# Fitting a nanobody to a Barstar family protein

How does a binder grip a surface where charged and oily side chains sit side by side? Charges need partners to repay the loss of their surrounding water, while hydrocarbon needs close-fitting cover. This mostly helical site on a Barstar family protein from Intrasporangiaceae poses both problems to a nanobody (VHH). All structures and outcomes here are computed predictions for the interface, not measurements.

Target sequence: MTTVLGPDTEIAPLVRSLRADGRVDLVPAGIDKAETLARFGEALGFPDWYGLNYDAMFDCLLQHVHGVDGVVHLVWDGTAPLRAEHPDVYEMVLRILGDAEEEKPHLRVTVVDR

Starting nanobody: QVQLVESGGGLVQAGGSLRLSCAASERTRYADSLGWFRQAPGKEREFVAAIKVASGSTDYADSVKGRFTISRDNNKNTISLQMNSLKPEDTAVYYCAANFDSDDSTNIKPYKHWGQGTQVTVSS

Co-folded model of the target and the binder:
Amino acid sequence: MTTVLGPDTEIAPLVRSLRADGRVDLVPAGIDKAETLARFGEALGFPDWYGLNYDAMFDCLLQHVHGVDGVVHLVWDGTAPLRAEHPDVYEMVLRILGDAEEEKPHLRVTVVDR
Amino acid sequence: QVQLVESGGGLVQAGGSLRLSCAASERTRYADSLGWFRQAPGKEREFVAAIKVASGSTDYADSVKGRFTISRDNNKNTISLQMNSLKPEDTAVYYCAANFDSDDSTNIKPYKHWGQGTQVTVSS
């Protein structure tokens, strides 16, 4: 289940806390669909065939965490502007992240709504 | 795997109604839009109607506005096209399609996944 944290969240302490429990991947939100998909690809090292669409993001995210031992924390930070300006993009990325958590129980997603 | 399967086509008199359905694979929940296109003999495939997956907003070709309604059942990954006041000019093979690449739901180019089509024939 995806955790959503409020705008007062301090990222550095959050990341340190999560690192005690597993690997932390930090992804900054974009301002629109294209930038958001690009930031996931850059932060998580998606392969060259990543087509920068929602379906490709889901496949690449599952591949990214496949076979990893231990907990993988994914922190999607700075989502408030995206949610305000492009609520459809925000909701679709949330769906992708939630679906990935359901499929990969060692994946834990935290969204920071700042 | 993206799969799209149309049903509901047939023969109908002018002025009549038909409802088309498209069973879409679960992966279409990540599409930008799902749409209906049609192709009459000797003509190019043309846009009919589309629905954006995230928002539910719809778009229609001018020739079908007010007569056709696209809808989506999110729980079943099914889209439908209710076709009322049918005209002989609506006779075509109707295709369900998925667009994963563009926010422009009415352009045929980004639609890269297609069903096999269902025939609609409207007689005078």
């Amino acid at each position: 289940m995806t955790t959503v944290l409020g705008p007062d969240t301090e990222i550095a302490p959050l990341v340190r806390s999560l690192r005690a429990d597993g690997r932390v991947d930090l992804v900054p939100a974009g301002i629109d669909k294209a930038e958001t998909l690009a930031r996931f690809g850059e932060a998580l090292g998606f392969p060259d065939w990543y087509g920068l669409n929602y379906d490709a993001m889901f496949d690449c995210l599952l591949q990214h965490v496949h076979g990893v031992d231990g907990v993988v924390h994914l922190v999607w930070d700075g989502t408030a502007p995206l949610r305000a300006e492009h609520p459809d993009v925000y909701e679709m990325v949330l769906r992708i992240l939630g679906d990935a958590e359901e499929e990969k129980p060692h994946l834990r997603v935290t969204v920071v709504d700042r | 795997q993206v799969q799209l399967v149309e049903s509901g086509g047939g023969l109908v008199q002018a002025g009549g109604s038909l409802r088309l359905s498209c069973a879409a694979s679960e992966r279409t929940r990540y599409a930008d839009s799902l749409g209906w296109f049609r192709q009459a003999p000797g003509k190019e495939r043309e846009f009919v109607a589309a629905i954006k997956v995230a928002s539910g907003s719809t778009d229609y070709a001018d020739s079908v506005k007010g007569r056709f309604t696209i809808s989506r059942d999110n729980n079943k990954n099914t889209i439908s096209l209710q076709m009322n006041s049918l005209k002989p000019e609506d006779t075509a093979v109707y295709y369900c399609a998925a667009n994963f690449d563009s926010d422009d739901s009415t352009n045929i180019k980004p639609y890269k996944h297609w069903g096999q089509g269902t025939q609609v024939t409207v007689s005078s």

Numbering runs sequentially along each chain and follows no antibody scheme. Substitutions are always in the binder, and each mutant is compared with the parent sequence, the best design up to that point.

## 1. A54V

Q: Binder Ala54, in CDR2, rests against the target's Asp88 and Met92. What does A54V do?

A: It is predicted to strengthen binding, and joins the parent sequence. Valine keeps those contacts and reaches target Glu91, while binder Tyr30 gains contact with target Arg95. The extra methyl groups probably cover this stretch of helix more fully.

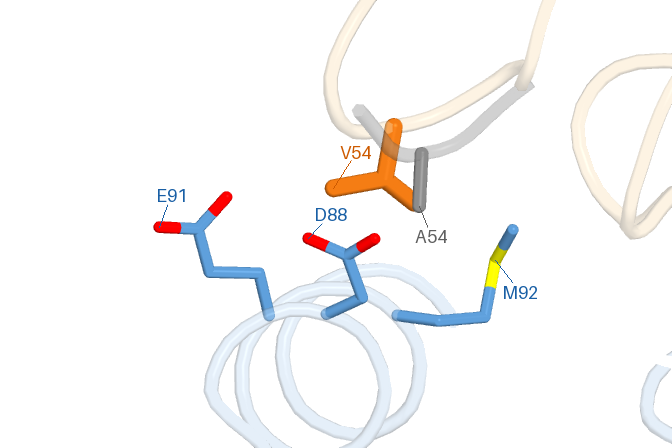
A54V beside target Asp88, Glu91 and Met92, with the old side chain in gray, the new one in orange and target residues in blue. Only one of the repeated predictions is pictured each time, with dashes for its possible hydrogen bonds; some don't hold up in repeat predictions, and the text doesn't count them.

## 2. D32I

Q: Binder Asp32, in CDR1, forms a salt bridge with target Lys33. How does D32I fare?

A: Predicted binding weakens, so Asp32 stays. Isoleucine only grazes the lysine. A hydrocarbon side chain cannot pair with a positive charge, and it seems to find little packing in exchange.

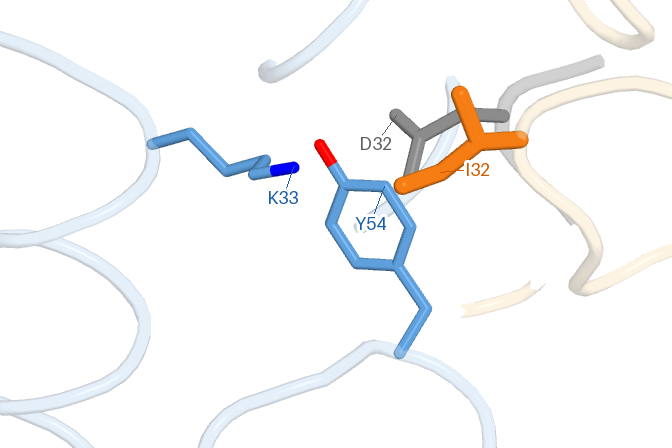
D32I with target Lys33 and Tyr54.

## 3. R29Q/V54S

Q: Binder Arg29, in CDR1, has a salt bridge to target Asp99 and lies against the like-charged Arg95, hydrogen-bonding to it through its own backbone. Binder Val54 touches target Asp88, Glu91 and Met92. What follows from R29Q/V54S?

A: The pair is predicted to weaken binding and is dropped. Gln29 keeps only the backbone bond. Ser54 hydrogen-bonds to the backbone of Asp88 but loses Glu91, and binder Tyr30 loses packing against Arg95 and Asp99. Either the missing charge or the reduced packing could be responsible; this mutant cannot separate them.

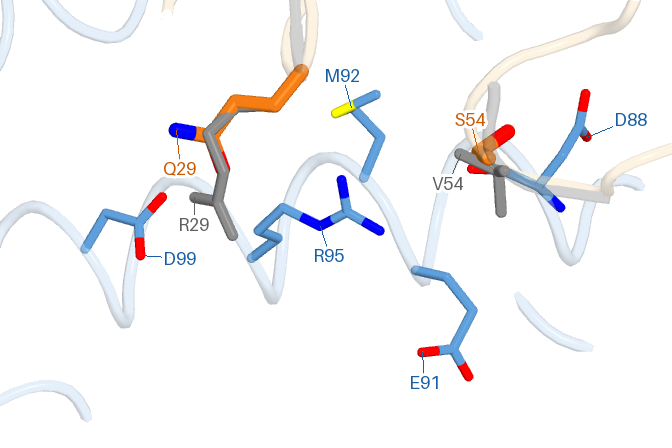
R29Q/V54S with target Asp88, Glu91, Met92, Arg95 and Asp99.

## 4. R27S

Q: Binder Arg27, in CDR1, makes salt bridges with target Asp55 and Asp59 and a hydrogen bond to the Asp55 backbone. What happens with R27S?

A: The mutant is predicted to weaken binding greatly, and Arg27 is retained. The model gives no reliable placement for the serine variant, so its contacts cannot be described. Short and neutral, serine presumably cannot replace a guanidinium group that spans neighbouring acids.

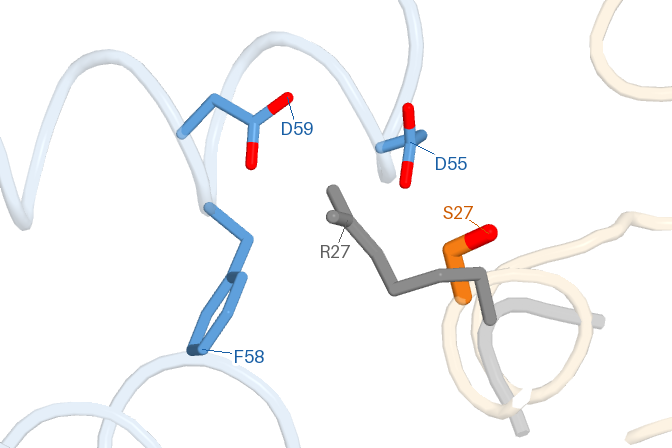
R27S with target Asp55, Phe58 and Asp59.

## 5. S55F

Q: Binder Ser55, in CDR2, just brushes target Asp88. What is the effect of S55F?

A: Predicted binding strengthens, and Phe55 is carried forward. The ring lies against target Pro87, Asp88 and Glu91. Proline rings and the methylene groups of acidic residues offer nonpolar surface, which phenylalanine probably covers where serine could not reach.

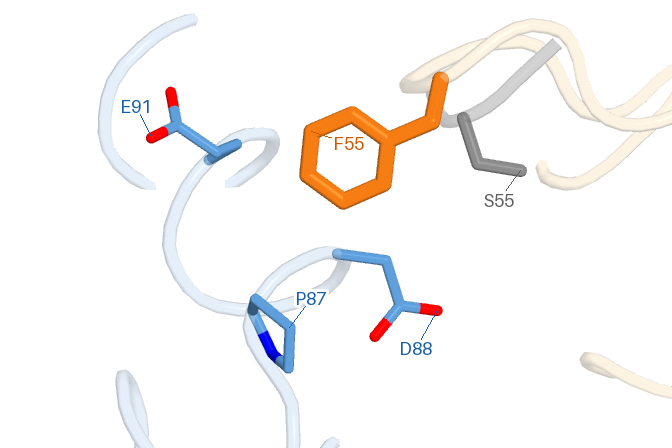
S55F with target Pro87, Asp88 and Glu91.

## 6. V54I

Q: Binder Val54 sits against target Asp88, Glu91 and Met92. What does V54I, one carbon larger, change?

A: Predicted binding is about the same, so the parent sequence keeps valine. Isoleucine touches the same residues, and binder Arg72 now lies near target Arg95, a like charge. The patch appears to accommodate the extra carbon without rewarding it.

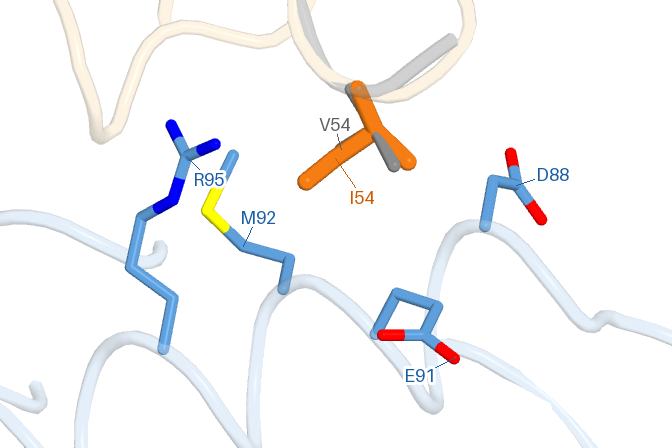
V54I with target Asp88, Glu91, Met92 and Arg95.

## 7. D32G/F55M

Q: Binder Asp32 pairs with target Lys33, and binder Phe55 covers target Pro87, Asp88 and Glu91. How does D32G/F55M compare?

A: Together these substitutions are predicted to weaken binding sharply, and neither is kept. Gly32 has no persistent contact with the target, and Met55 touches only Asp88. Losing both a salt bridge and the ring's broad coverage is the likely cause, though the share of each is unknown.

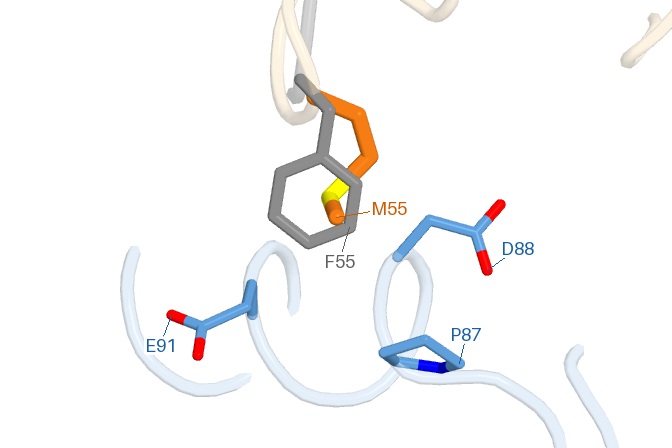
The F55M substitution with target Pro87, Asp88 and Glu91.

## 8. F55G

Q: What if F55G alone removes the binder ring that lies over target Pro87, Asp88 and Glu91?

A: This is predicted to weaken binding, so Phe55 remains. Glycine makes no lasting target contact, and binder Arg72 comes near the like-charged target Arg95. That approach also appeared with V54I at no evident cost, so lost packing is the likelier explanation.

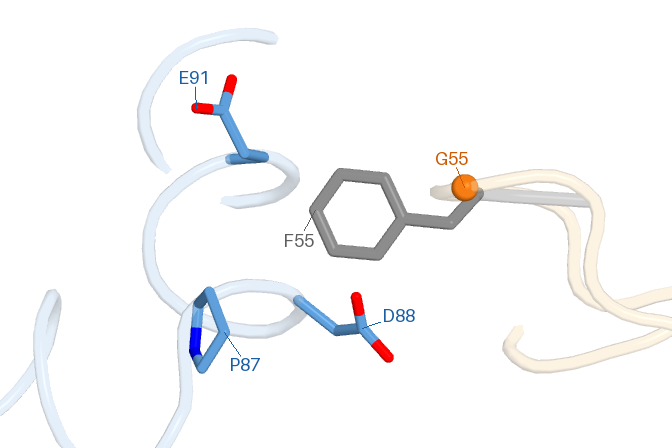
F55G with target Pro87, Asp88 and Glu91.

## 9. D32Q

Q: D32Q puts a neutral amide in place of the binder carboxylate that pairs with target Lys33. What results?

A: Predicted binding weakens a great deal, and the substitution is discarded. Glutamine hydrogen-bonds to Lys33 and touches target Tyr54, but these contacts apparently cannot replace a charge pair. They do not explain why the loss is larger than it was for isoleucine on an earlier parent sequence.

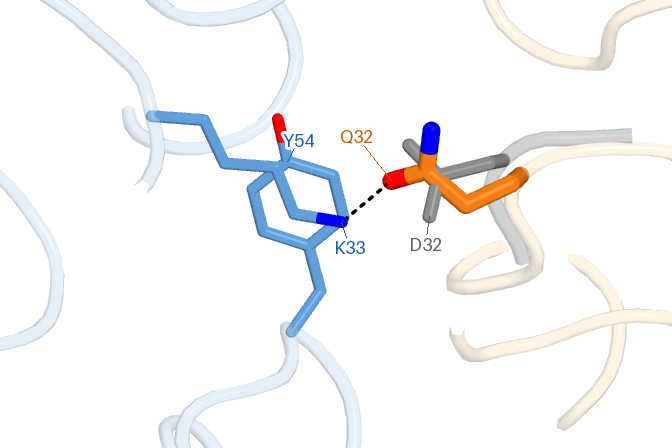
D32Q with target Lys33 and Tyr54.

## 10. F55Y

Q: Binder Phe55 meets target Pro87, Asp88 and Glu91. What does adding a hydroxyl through F55Y do?

A: It is predicted to weaken binding, leaving phenylalanine in place. Tyrosine keeps the ring's contacts and hydrogen-bonds to the Pro87 backbone, but binder Val54 loses touch with Glu91. The new bond may nudge the loop from its best fit, or fail to repay the cost of stripping water from the hydroxyl.

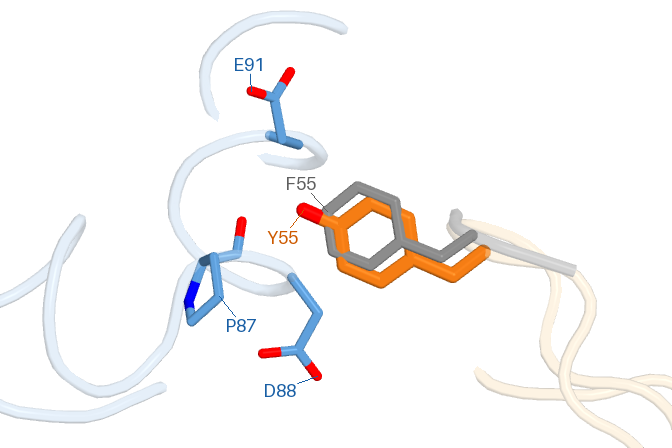
F55Y with target Pro87, Asp88 and Glu91.

## 11. Y30F

Q: Binder Tyr30, in CDR1, nestles among target Tyr54, Asp55, Phe58, Arg95, Ile96 and Asp99, and hydrogen-bonds to Asp99. What does Y30F do?

A: Predicted binding hardly changes, and the parent sequence keeps Tyr30 for now. Phenylalanine holds on to Tyr54, Asp55, Phe58 and Ile96 but not Arg95 or Asp99. Target Arg95 also leaves binder Arg29 and hydrogen-bonds to the backbone of binder Val54 instead. Either the ring matters more than the hydroxyl, or this rearrangement offsets the loss.

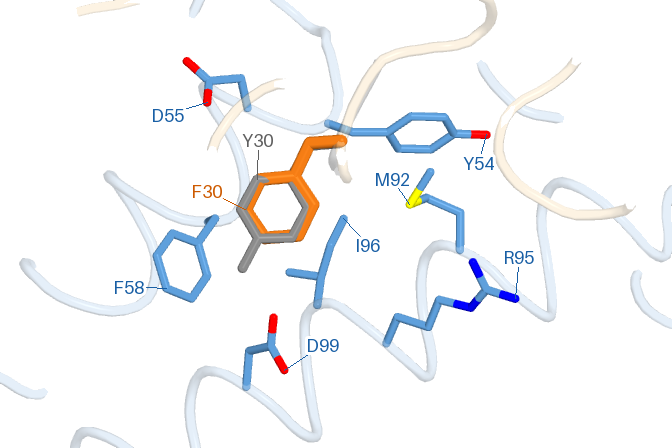
Y30F with target Tyr54, Asp55, Phe58, Met92, Arg95, Ile96 and Asp99.

## 12. R29Q

Q: Binder Arg29 pairs with target Asp99 and lies against target Arg95. How does R29Q behave by itself?

A: Weaker binding is predicted, so Arg29 stays. Glutamine preserves the backbone hydrogen bond to Arg95 but loses the salt bridge, and binder Tyr30 no longer presses against Asp99. The attraction to Asp99 seems to outweigh any repulsion between the arginines.

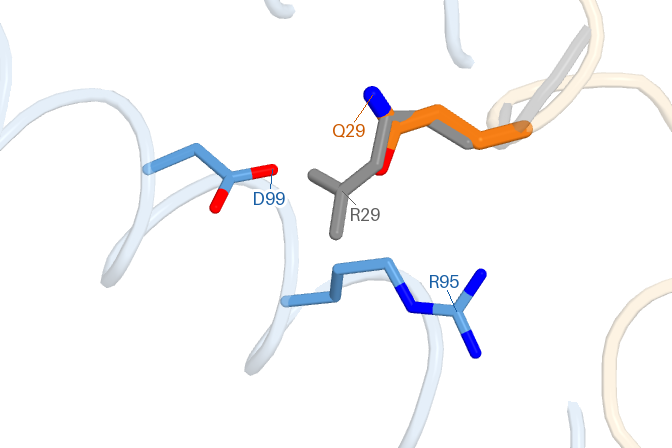
R29Q with target Arg95 and Asp99.

## 13. R29Y

Q: R29Y sets an aromatic ring where binder Arg29 meets target Arg95 and Asp99. What is the result?

A: It is predicted to weaken binding severely and is not adopted. As with glutamine, only the backbone bond to Arg95 survives, and binder Tyr30 loses packing against Asp99. The missing salt bridge probably contributes, but the contacts do not show why tyrosine costs more than glutamine.

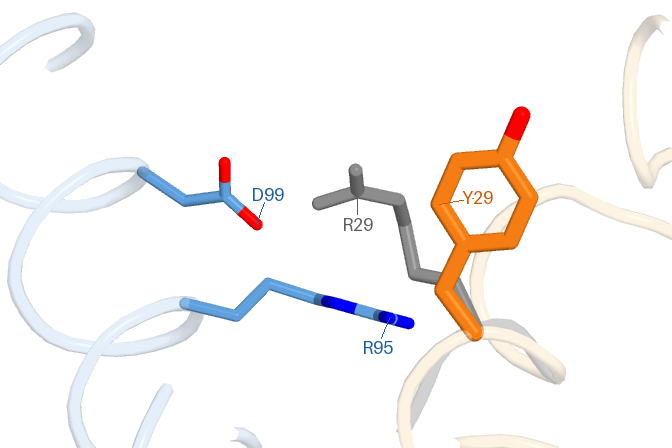
R29Y with target Arg95 and Asp99.

## 14. Y30F/F100Y

Q: Binder Tyr30 sits by target Tyr54, Asp55, Phe58, Arg95 and Ile96 and bonds to Asp99, while binder Phe100, in CDR3, touches target Asp55. What does Y30F/F100Y do?

A: The combination is predicted to strengthen binding, and both substitutions enter the parent sequence. Phe30 behaves as it did alone, with target Arg95 again switching from binder Arg29 to the Val54 backbone. Tyr100 keeps Asp55, adds contact with target Asn53, and hydrogen-bonds through its backbone to target Lys33. Since Y30F alone made little difference, the gain likely comes from F100Y, though it may depend on having Phe30 present.

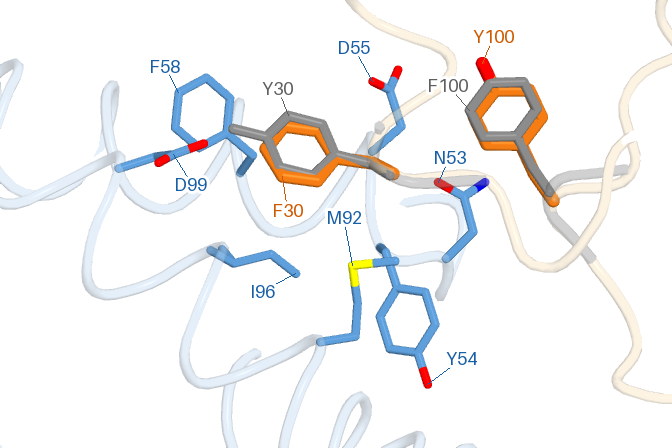
Y30F/F100Y with target Asn53, Tyr54, Asp55, Phe58, Met92, Ile96 and Asp99.

## 15. D32G/V54I

Q: Binder Asp32 pairs with target Lys33. Binder Val54 touches target Asp88, Glu91 and Met92, and its backbone bonds to Arg95. What comes of D32G/V54I?

A: Predicted binding weakens substantially, and the parent sequence stands. Gly32 has no stable partner. Ile54 keeps the packing but loses the bond to Arg95, which now meets binder Phe30 and the Arg29 backbone. V54I was roughly neutral earlier, making the lost salt bridge the main suspect, although D32G is not tested alone.

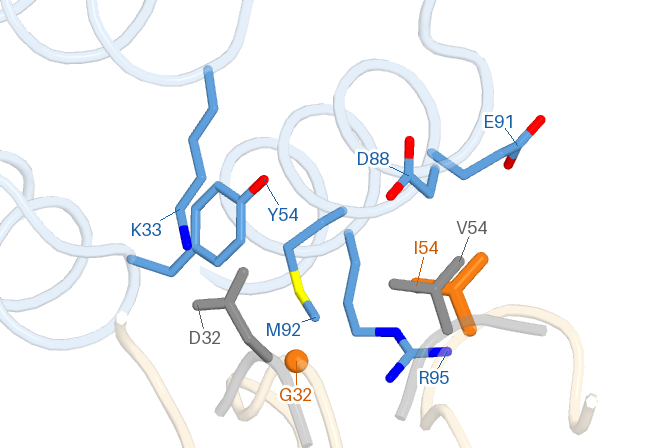
D32G/V54I with target Lys33, Tyr54, Asp88, Glu91, Met92 and Arg95.

## 16. A31Y

Q: Binder Ala31, in CDR1, makes only glancing contact with target Met92. How does A31Y fare?

A: It is predicted to weaken binding greatly, so alanine is kept. Tyrosine still only skims Met92. Binder Phe30 gains contact with that methionine, but binder Arg27 loses its salt bridge and hydrogen bond to target Asp55, and binder Val54 loses its bond to Arg95. The bulky ring may displace the surrounding loops.

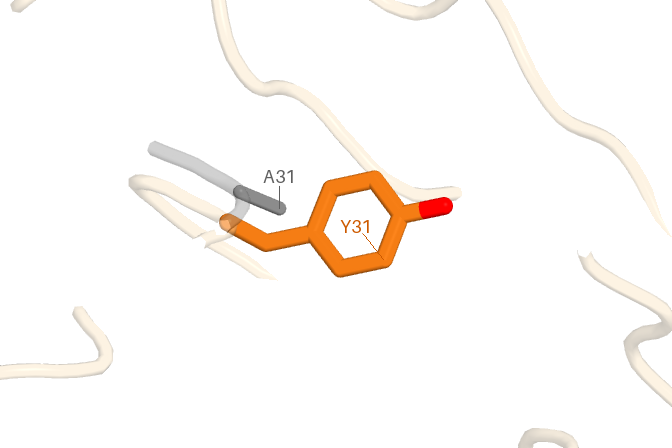
A31Y, with no target residue near enough to be drawn.

## 17. F30L

Q: Binder Phe30 fits against target Tyr54, Asp55, Phe58 and Ile96. What happens when F30L makes it aliphatic?

A: Binding is predicted to weaken, and Phe30 is retained. Leucine touches the same residues, but the backbone of binder Tyr100 loses its hydrogen bond to target Lys33. A flat ring, whether phenylalanine or tyrosine, probably fills this partly aromatic pocket better and may help seat the rest of the binder.

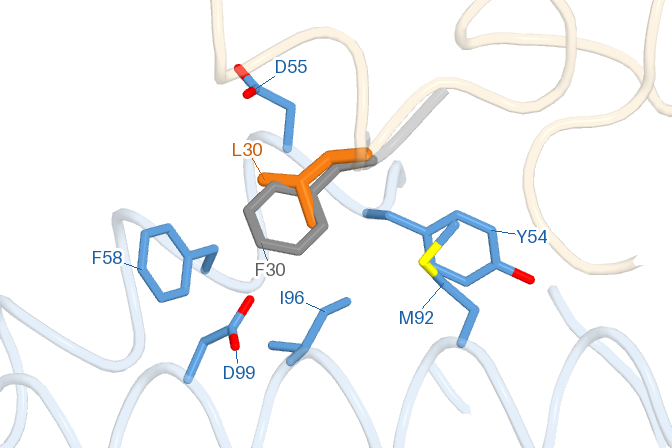
F30L with target Tyr54, Asp55, Phe58, Met92, Ile96 and Asp99.

## What this target wants from a binder

The best design overall carries Y30F/A54V/S55F/F100Y. Its interface is modelled with confidence, and it is predicted to bind far more strongly than the starting nanobody.

Final nanobody: QVQLVESGGGLVQAGGSLRLSCAASERTRFADSLGWFRQAPGKEREFVAAIKVVFGSTDYADSVKGRFTISRDNNKNTISLQMNSLKPEDTAVYYCAANYDSDDSTNIKPYKHWGQGTQVTVSS

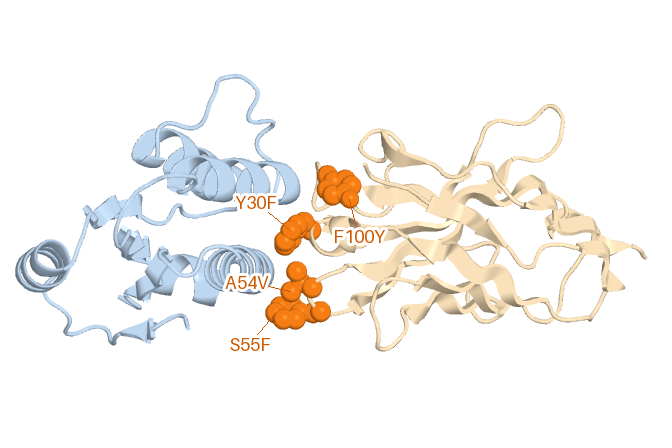
The whole final complex, with the target in pale blue, the binder in pale orange and the side chains that differ from the start as orange spheres.

The predictions favor complementary charges in CDR1: binder Arg27 facing target Asp55 and Asp59, Arg29 facing Asp99, and Asp32 facing Lys33. Among these, binder position 30 prefers an aromatic ring against target Tyr54, Phe58 and Ile96, with the hydroxyl optional.

In CDR2 they favor nonpolar cover: a branched side chain such as valine at binder position 54 over target Met92, and phenylalanine at binder position 55 over Pro87, Asp88 and Glu91. In CDR3 they favor Tyr100 beside target Asn53 and Asp55, at least together with Phe30.

They argue against neutral replacements for the charged anchors, a bulky ring at binder position 31, leucine at 30, and either removing the ring at 55 or adding a hydroxyl to it. A new hydrogen bond is no guarantee of stronger predicted binding, particularly when it comes at the expense of a salt bridge or nearby packing.